# Designing an antibody Fv against glutaredoxin

The target is a glutaredoxin from Ranunculaceae: MLELYERRCPPGGKNSVIVYKTSGGNKKAIEDFNEIVFKFHLEQIEFTVRDIYEDLRFRNELAKVLGKKDVKAPVVSVKGRLIGGLDEVEKLSYEELAILFHGIPKKYKEESDD

The starting Fv, numbered sequentially along each chain (H: heavy, L: light; target residues have no prefix): VH: QVQLVQSGAEVKKPGSSVKVSCKASGGSLRNSLISWVRQAPGQGLEWMGWIIPLYDATNYAQKFQGRVIITADESSNTAYMELNSLKSEDTAVYYCAKLARLRNSGGGLTSQTYFDIWGQGTMVTVSS VL: DIVLTQTPLSLPVSLGDQASISCRSSQSLLDRKGNNNLHWYLQKPGQSPKLLIYKASNRASGVPDRFSGSGSGTDFTLKISRVEAEDLGVYFCSQGSQRGRFTFGAGTKLELK

Predicted structure:
């Protein structure tokens, strides 16, 4: 039971950060997603967005990852590990985020501002 | 280094809309946070919202929620701010600004919480 | 939202004076990394704002050492040891919270007596 919940890695999730969003969600769901995006932008973390409103396959995928039918976005998955929503992301320190995201491939070189 | 050049001054009537552009050169806006900040004559700076074009993610100050739309066009490397239902109190200089990114002592690149590059400003005057 | 209260709103000076500007935050700006996320901008007449001090006490590139920032948590100060004509303008404190919402102080106008 715990093994299935923790080990239900979404397709393409083993070496990536995936953020599930809902473009049809209420104000809180949209604001939570935007805040997660801001936090990850501060750390220059690249991630993939999967919109459960636009694509029912992502909703079904998220249901399997969570092990329940009543899914709520946003949800963050890192290297196949379920982190959760904004509340769970906010509990992580910057050091813990750096450790968790260690080794995530970058798709392009980052620019440095002087 | 990135530079931000904004569209020219505009004169608008109450009830109309304005769309100000902010074109970047010397770097891509795609993975940048572009913010809009306004300043009424003789007044302070007021944050309106931001966009991160890579994710089409936006955040708006509560005061402007429902009246402001911030967008970006990656192909022209330009951000836009549209303010609707204009009132005389919307008369202001509108700035775009980019969030700073610095390499820390550990070698990683991190975004900061301050703006290092500002556009020249666009005066929008709302009068009948 | 986090409210930043600047004092004074107007600061008349003579050239060569020391100037001091206060910024108080409604919430602590000290993060768990030990950074005070309070920044200062100078806006000279007819110009866009320019970064002056970041993270309470760090001078931006090209900023003379007569400018210094100090403070922690909720109370912050910007000092100018010897005001020069090029320092005249409006000073704003600013915070960018990790919730992605930015606010500014009302500004302090540094002007000649």
């Amino acid at each position: 039971m715990l093994e299935l919940y923790e080990r239900r890695c979404p397709p393409g999730g083993k070496n990536s950060v995936i953020v599930y969003k809902t473009s049809g969600g209420n104000k809180k769901a949209i604001e939570d997603f935007n805040e997660i995006v801001f936090k990850f932008h501060l750390e220059q973390i690249e991630f993939t967005v999967r919109d459960i409103y636009e694509d029912l396959r992502f909703r079904n995928e998220l249901a399997k990852v969570l092990g329940k039918k009543d899914v709520k976005a946003p949800v963050v998955s890192v290297k196949g590990r379920l982190i959760g929503g904004l509340d769970e992301v906010e509990k992580l320190s910057y050091e813990e985020l750096a450790i968790l995201f260690h080794g995530i491939p970058k798709k392009y070189k980052e620019e440095s501002d002087d | 280094q990135v530079q931000l050049v904004q569209s020219g001054a505009e004169v608008k009537k109450p009830g109309s809309s304005v769309k100000v552009s902010c074109k970047a050169s010397g770097g891509s806006l795609r993975n940048s946070l572009i913010s809009w900040v306004r300043q009424a004559p003789g007044q302070g700076l007021e944050w309106m919202g931001w966009i991160i074009p890579l994710y089409d993610a936006t955040n708006y100050a509560q005061k402007f929620q429902g009246r402001v739309i911030i967008t970006a066009d990656e192909s022209s490397n330009t951000a836009y701010m549209e303010l609707n239902s204009l009132k005389s109190e919307d008369t202001a200089v509108y700035y775009c600004a980019k969030l700073a990114r610095l390499r820390n002592s550990g070698g990683g690149l991190t975004s900061q919480t301050y703006f290092d590059i500002w556009g020249q400003g666009t005066m929008v005057t709302v009068s009948s | 939202d986090i409210v930043l209260t600047q004092t004074p709103l107007s600061l008349p000076v003579s050239l060569g004076d020391q100037a001091s500007i206060s910024c108080r935050s409604s919430q602590s700006l000290l993060d768990r990394k030990g950074n005070n996320n309070l920044h200062w901008y100078l806006q000279k007449p007819g110009q866009s704002p320019k970064l002056l001090i970041y993270k309470a006490s760090n001078r931006a590139s090209g900023v003379p050492d007569r400018f210094s920032g100090s403070g922690s948590g909720t109370d912050f100060t910007l000092k100018i040891s010897r005001v020069e004509a090029e320092d005249l303008g409006v000073y704003f404190c600013s915070q960018g919270s990790q919730r992605g919402r930015f606010t500014f102080g009302a500004g302090t106008k540094l002007e000649l007596k």

Every structure and outcome here is computed, and none rests on a binding measurement.

## Round 1: H:N31V + H:L54I

How do two branched hydrophobic side chains fare in CDR-H1 and CDR-H2?

The variant scores below the starting design, which remains the incumbent, or best so far. H:N31 hydrogen-bonds to Q44, whereas valine cannot and rests against Y108 and E111. H:S111 also loses its bonds to Q44 and the L42 backbone. Position H:54 only grazes Y108 either way, so the disturbed polar network is the likelier cost.

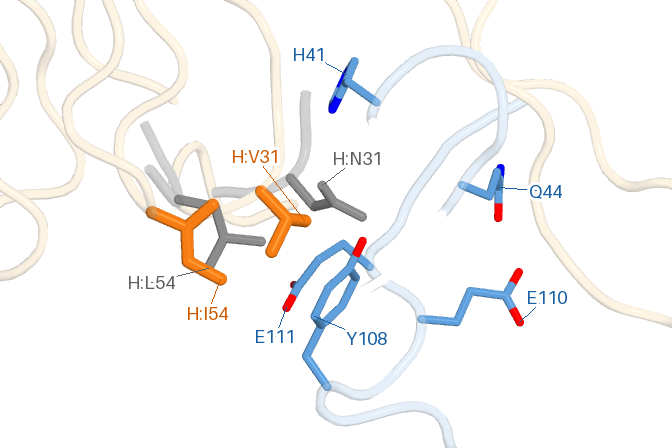
H:N31V + H:L54I near H41, Q44, Y108, E110 and E111, with old side chains gray, new ones orange and target residues blue. Only one of the repeated predictions is pictured each time, with dashes for its possible hydrogen bonds; a bond that most other predictions lack is treated as absent in the text.

## Round 2: H:W50Y + H:L54H + H:T110L

What follows from a smaller aromatic at H:50 and two peripheral changes?

The variant scores level with the incumbent and is not kept. Tyrosine lies against F38 as tryptophan does, suggesting that either ring serves. H:54 and H:110 have little contact to lose.

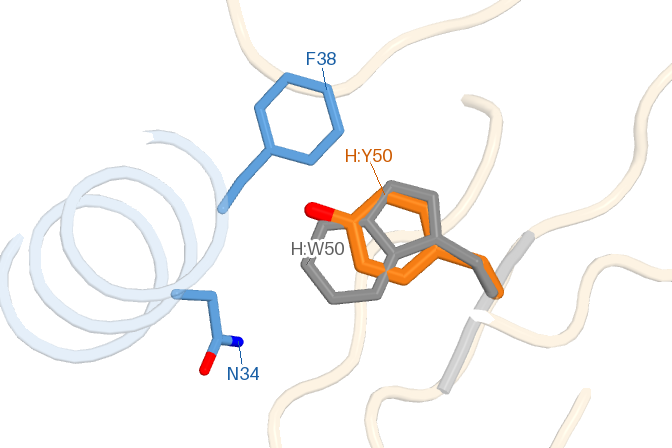
H:W50Y beside N34 and F38.

## Round 3: H:A57W + H:L109H + L:F102R

Can three nonpolar contact residues become tryptophan, histidine and arginine?

The set is predicted to be severely damaging. In the incumbent, H:A57 touches V37, H:L109 lies along Q44 and E110 to S112, and L:F102 meets F38. The variant has no reliable pose, so crowding at V37 or a charge beside F38 can only be guessed at.

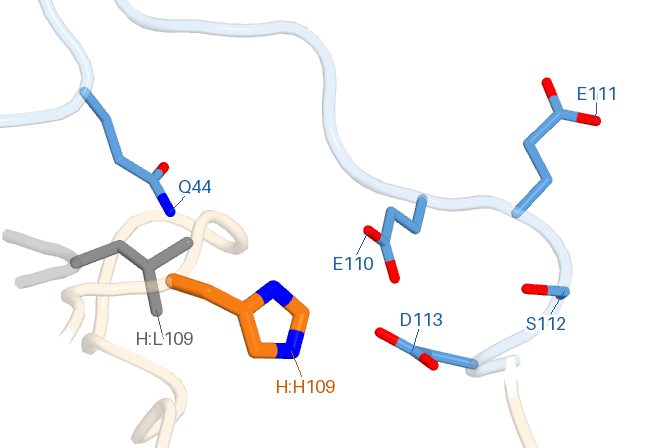
H:L109H with Q44 and E110 to D113.

## Round 4: H:L33T + H:T58S + H:T110I

What happens with smaller residues at H:33 and H:58 and isoleucine at H:110?

Predicted binding is much weaker. H:L33 covers F38 and H41 on a target helix, which the shorter threonine hardly reaches. H:S58 retains the backbone bond to N34 and H:I110 gains contact with Q44, but H:S111 loses several hydrogen bonds. Poorer packing and those lost bonds may both contribute.

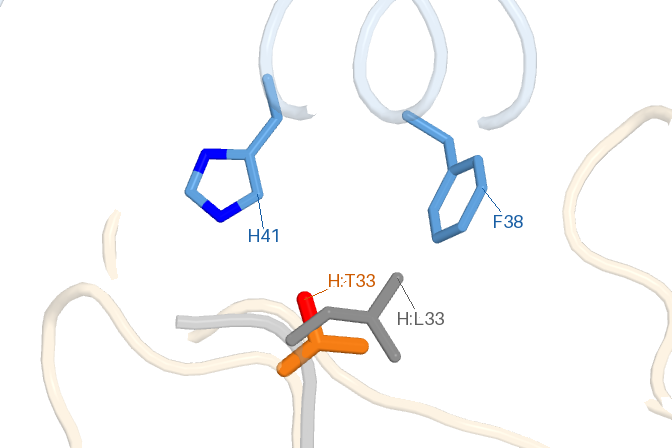
H:L33T beside F38 and H41.

## Round 5: H:L33H + L:R99N

Do histidine in CDR-H1 and asparagine in CDR-L3 suit the same helix?

This is a poorer predicted binder. H:H33 keeps F38 but loses H41, while L:N99 touches E35 as arginine does. A polar ring may fit the aromatic surface less well than leucine, though neither change is tested alone.

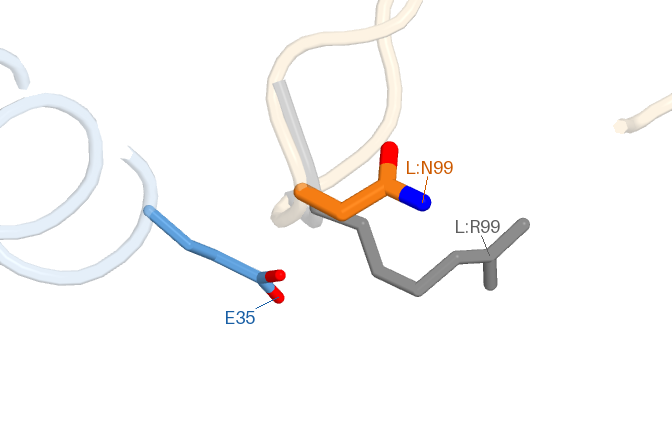
L:R99N beside E35.

## Round 6: H:R101K + H:L109I + L:R99S

What comes of replacing two arginines and moving a leucine's branch point?

Predicted binding is stronger, and this becomes the incumbent. H:K101 gives up the salt bridge to E110 but keeps its backbone bonds to D113. H:I109 and L:S99 retain their predecessors' partners. Elsewhere, H:N59 reaches N34 and L:R32 bonds to the E90 backbone, so the gain may be indirect.

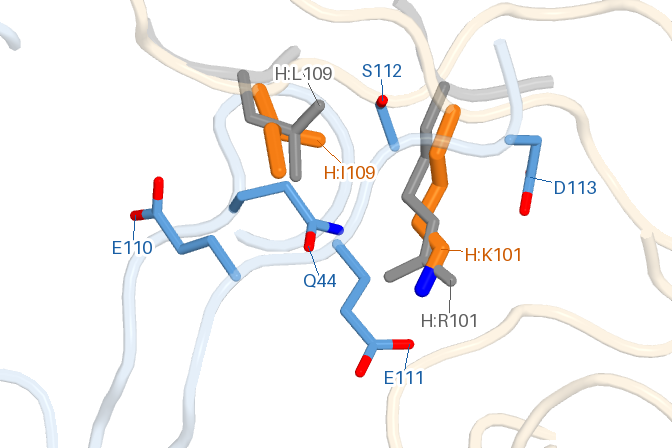
H:L109I + H:R101K with Q44 and E110 to D113.

## Round 7: H:I52T + H:A100L + H:I109V

How does the design respond to trimming two isoleucines and enlarging an alanine?

It scores far below the incumbent. H:T52 touches V37 in place of H41, and H:L100 finds no lasting partner. H:V109 leaves Q44 and E110 to S112 for E43, while contacts of H:R30, H:N31 and H:N59 disappear. The two isoleucines plausibly supply bulk that holds the loops in place.

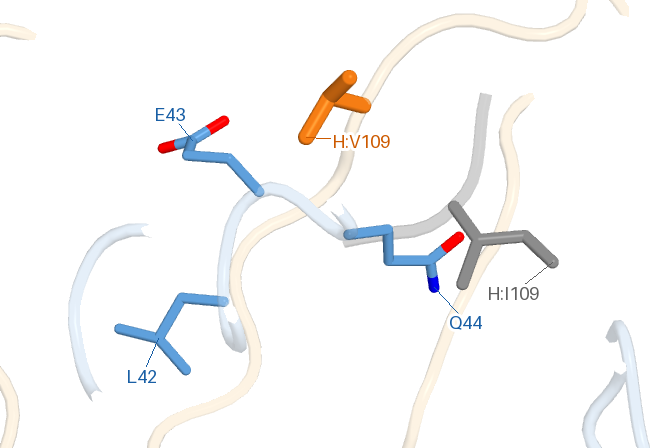
H:I109V with L42, E43 and Q44, the old binder laid onto the new pose.

## Round 8: H:Y55W + H:Q112R

What do a larger ring in CDR-H2 and an added charge in CDR-H3 do?

The pair is predicted to be damaging. Tryptophan touches V37, F47 and V49 but loses tyrosine's hydrogen bond to the F47 backbone, and the pose shifts. H:112 only brushes L42 in either form. Extra hydrophobic surface apparently fails to replace that bond.

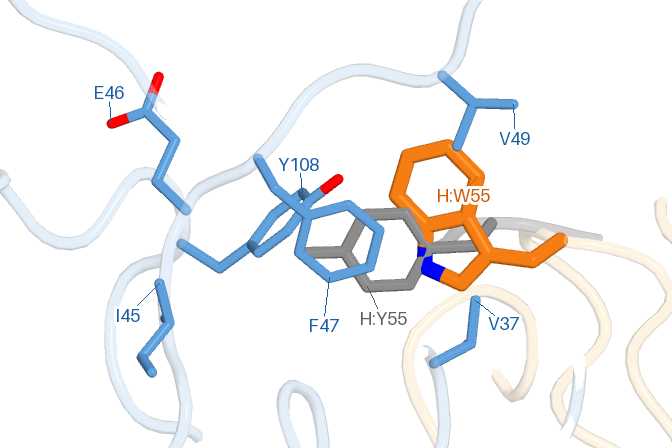
H:Y55W with V37, I45 to F47, V49 and Y108.

## Round 9: H:Y55D + L:G96N

How do aspartate at H:55 and asparagine at L:96 compare?

Predicted binding is weaker. H:D55 still touches F47 but makes no bond to its backbone, perhaps because a carboxylate cannot donate one. L:N96 reaches F38, which glycine only skims, while H:I109 loses Q44 and H:S111 loses its bond to the H41 backbone.

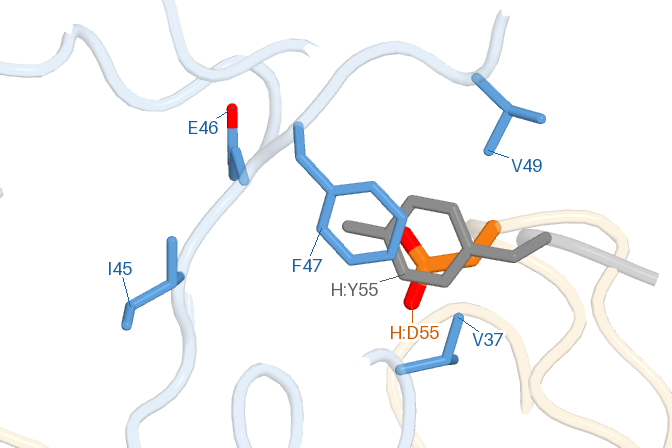
H:Y55D with V37, I45 to F47 and V49.

## Round 10: H:S111A + H:D116S

What is the effect of removing a hydroxyl and a negative charge from CDR-H3?

The pair is predicted to be advantageous and is carried forward. H:D116 sits close to the like-charged D113, whereas serine hydrogen-bonds to it, a plausible source of the gain. H:A111 sheds serine's bonds to H41 and Q44 but keeps its packing on H41 and L42 and the backbone bond to L42.

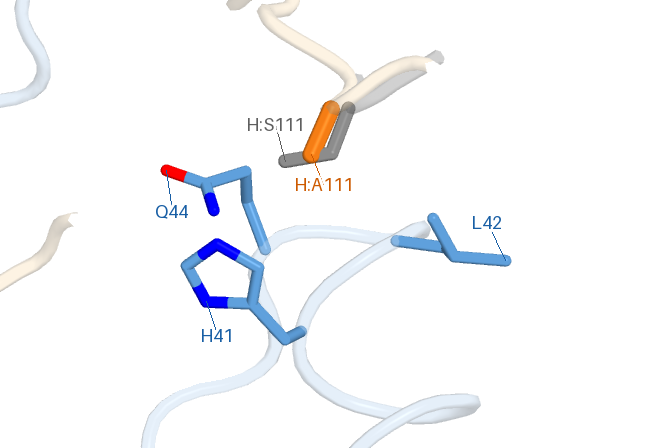
H:S111A with H41, L42 and Q44.

## Round 11: H:A100G + L:R32K

Does it matter if H:100 loses its methyl and L:32 becomes lysine?

The changes are predicted to be tolerated, and the incumbent stays. Lysine reproduces arginine's hydrogen bonds to the E90 and L92 backbone, so either donor seems adequate. H:100 remains marginal to D113.

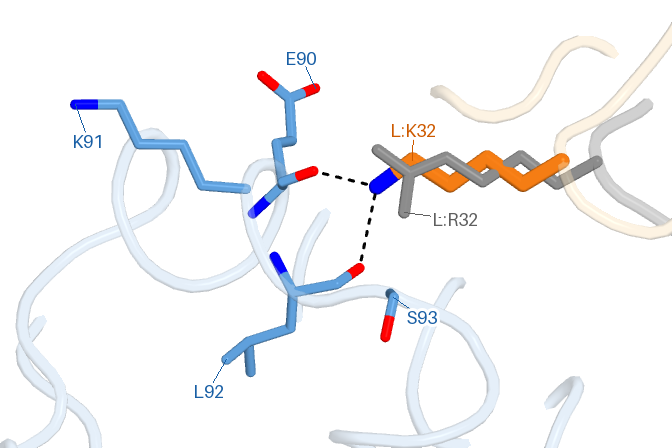
L:R32K beside E90 to S93.

## Round 12: H:Y55N + H:S116Y

What if H:55 takes an amide and H:116 a ring?

The variant scores about even and is not adopted. H:N55 loses V49 but preserves the F47 backbone bond that tryptophan and aspartate lack, suggesting that this bond matters more than ring size. H:Y116 trades the hydrogen bond to D113 for packing and, like serine, avoids charge repulsion.

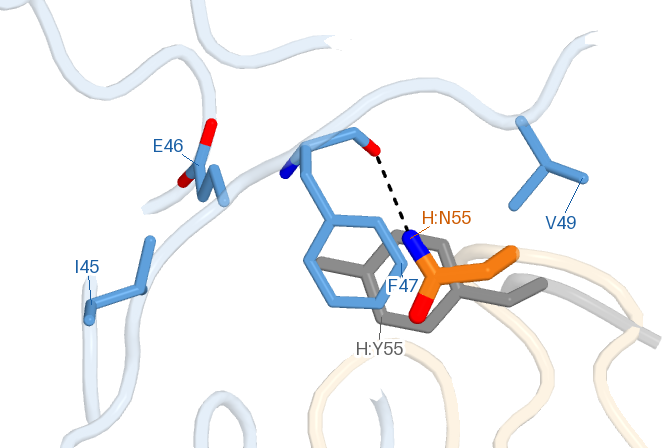
H:Y55N with I45 to F47 and V49.

## Round 13: H:K101R + H:T113S + L:R32K

How do two swaps of basic residues and a threonine-to-serine change fare?

Predicted binding is essentially unchanged, so the incumbent stands. H:R101 keeps the backbone bonds to D113 and touches Q44, suggesting that either basic residue fits. H:S113 loses F38 and L42, and L:K32 bonds only to E90. A new bond from the H:R103 backbone to D114 may compensate.

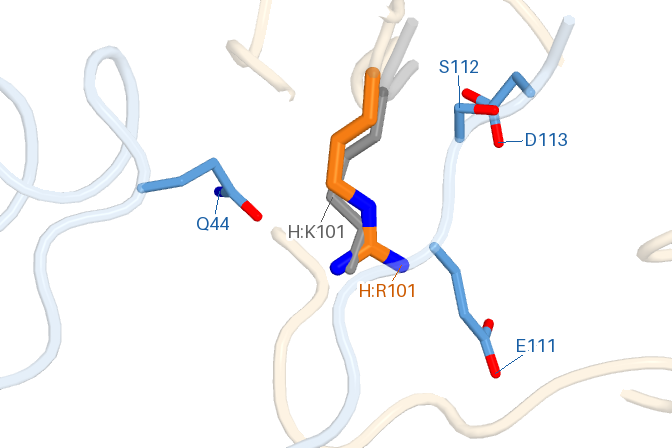
H:K101R with Q44 and E111 to D113.

## Round 14: H:R30K + H:L33I

What do two conservative changes in CDR-H1 bring?

The result is a much poorer predicted binder. H:R30 both hydrogen-bonds to and lies against Y108, and lysine does neither. H:I33 still meets F38 and H41, but H:Y55 loses its F47 bond and H:N59 leaves N34. Arginine's flat guanidinium may be important, or isoleucine may nudge the neighboring loop.

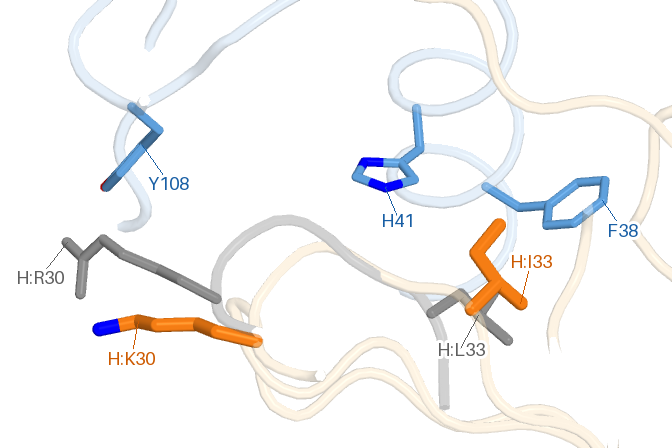
H:L33I + H:R30K with F38, H41 and Y108.

## Round 15: L:S97D + L:Q98S

What happens when CDR-L3 gains an acid and loses an amide?

The variant scores above the incumbent and replaces it. L:97 stays at the fringe of F38, and L:S98 loses glutamine's side-chain bond to K39 while keeping the backbone one. H:I52 and H:Y55 gain V37 and H:A57 gains N34, although H:L33 loses H41 and H:N59 loses N34. This repacking may help, but the local contacts do not explain the gain.

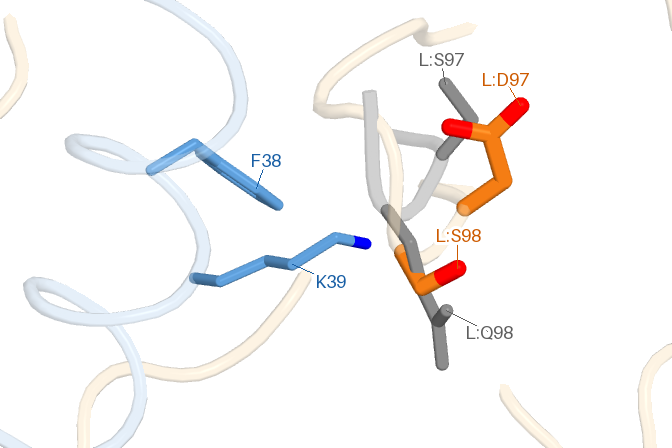
L:Q98S + L:S97D beside F38 and K39.

## Round 16: H:A111E + L:G100S

How do polar side chains fare in place of alanine and glycine?

Predicted binding is weaker. H:E111 adds a hydrogen bond to H41, and L:S100 bonds to E35 and touches F38. However, the bonds from H:S116 to D113 and from L:S99 to E35 vanish, as does the contact of H:K101 with Q44. Glutamate may be costly to bury against L42.

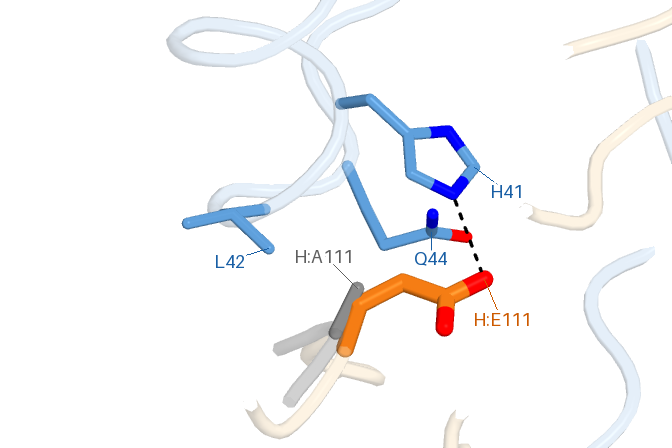
H:A111E with H41, L42 and Q44.

## What this target wants from a binder

The best design comes from round 15 and scores far above the start, with a confidently predicted interface. It carries H:R101K + H:L109I + H:S111A + H:D116S + L:S97D + L:Q98S + L:R99S.

Its sequence: VH: QVQLVQSGAEVKKPGSSVKVSCKASGGSLRNSLISWVRQAPGQGLEWMGWIIPLYDATNYAQKFQGRVIITADESSNTAYMELNSLKSEDTAVYYCAKLAKLRNSGGGITAQTYFSIWGQGTMVTVSS VL: DIVLTQTPLSLPVSLGDQASISCRSSQSLLDRKGNNNLHWYLQKPGQSPKLLIYKASNRASGVPDRFSGSGSGTDFTLKISRVEAEDLGVYFCSQGDSSGRFTFGAGTKLELK

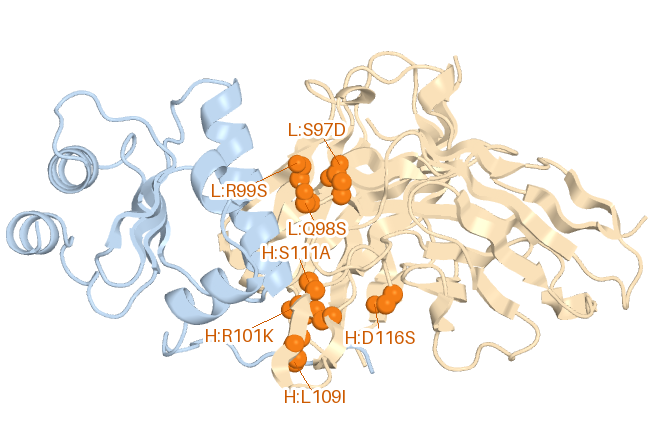
The whole final complex, target pale blue and binder pale orange, with side chains that differ from the start as orange spheres.

Because changes always come in groups, single-position preferences are inferences. The predictions favor hydrophobic cover for V37, F38, H41 and L42: leucine at H:33, aromatics at H:50 and L:102, isoleucine at H:52, and a small residue at H:111. H:109 suits isoleucine or leucine along E110 to S112.

Around this core, they favor a donor at H:55 for the F47 backbone, arginine at H:30 against Y108, and a basic residue at L:32 for the E90 backbone. The best design also retains salt bridges from H:K98 to D113 and from L:K33 to E43. D113 is further held by the H:101 backbone and appears to prefer an uncharged neighbor at H:116.

The predictions argue against acids at H:55, H:111 and H:116, against shrinking H:33, H:52 or H:109, and against adding contacts at the expense of established backbone hydrogen bonds.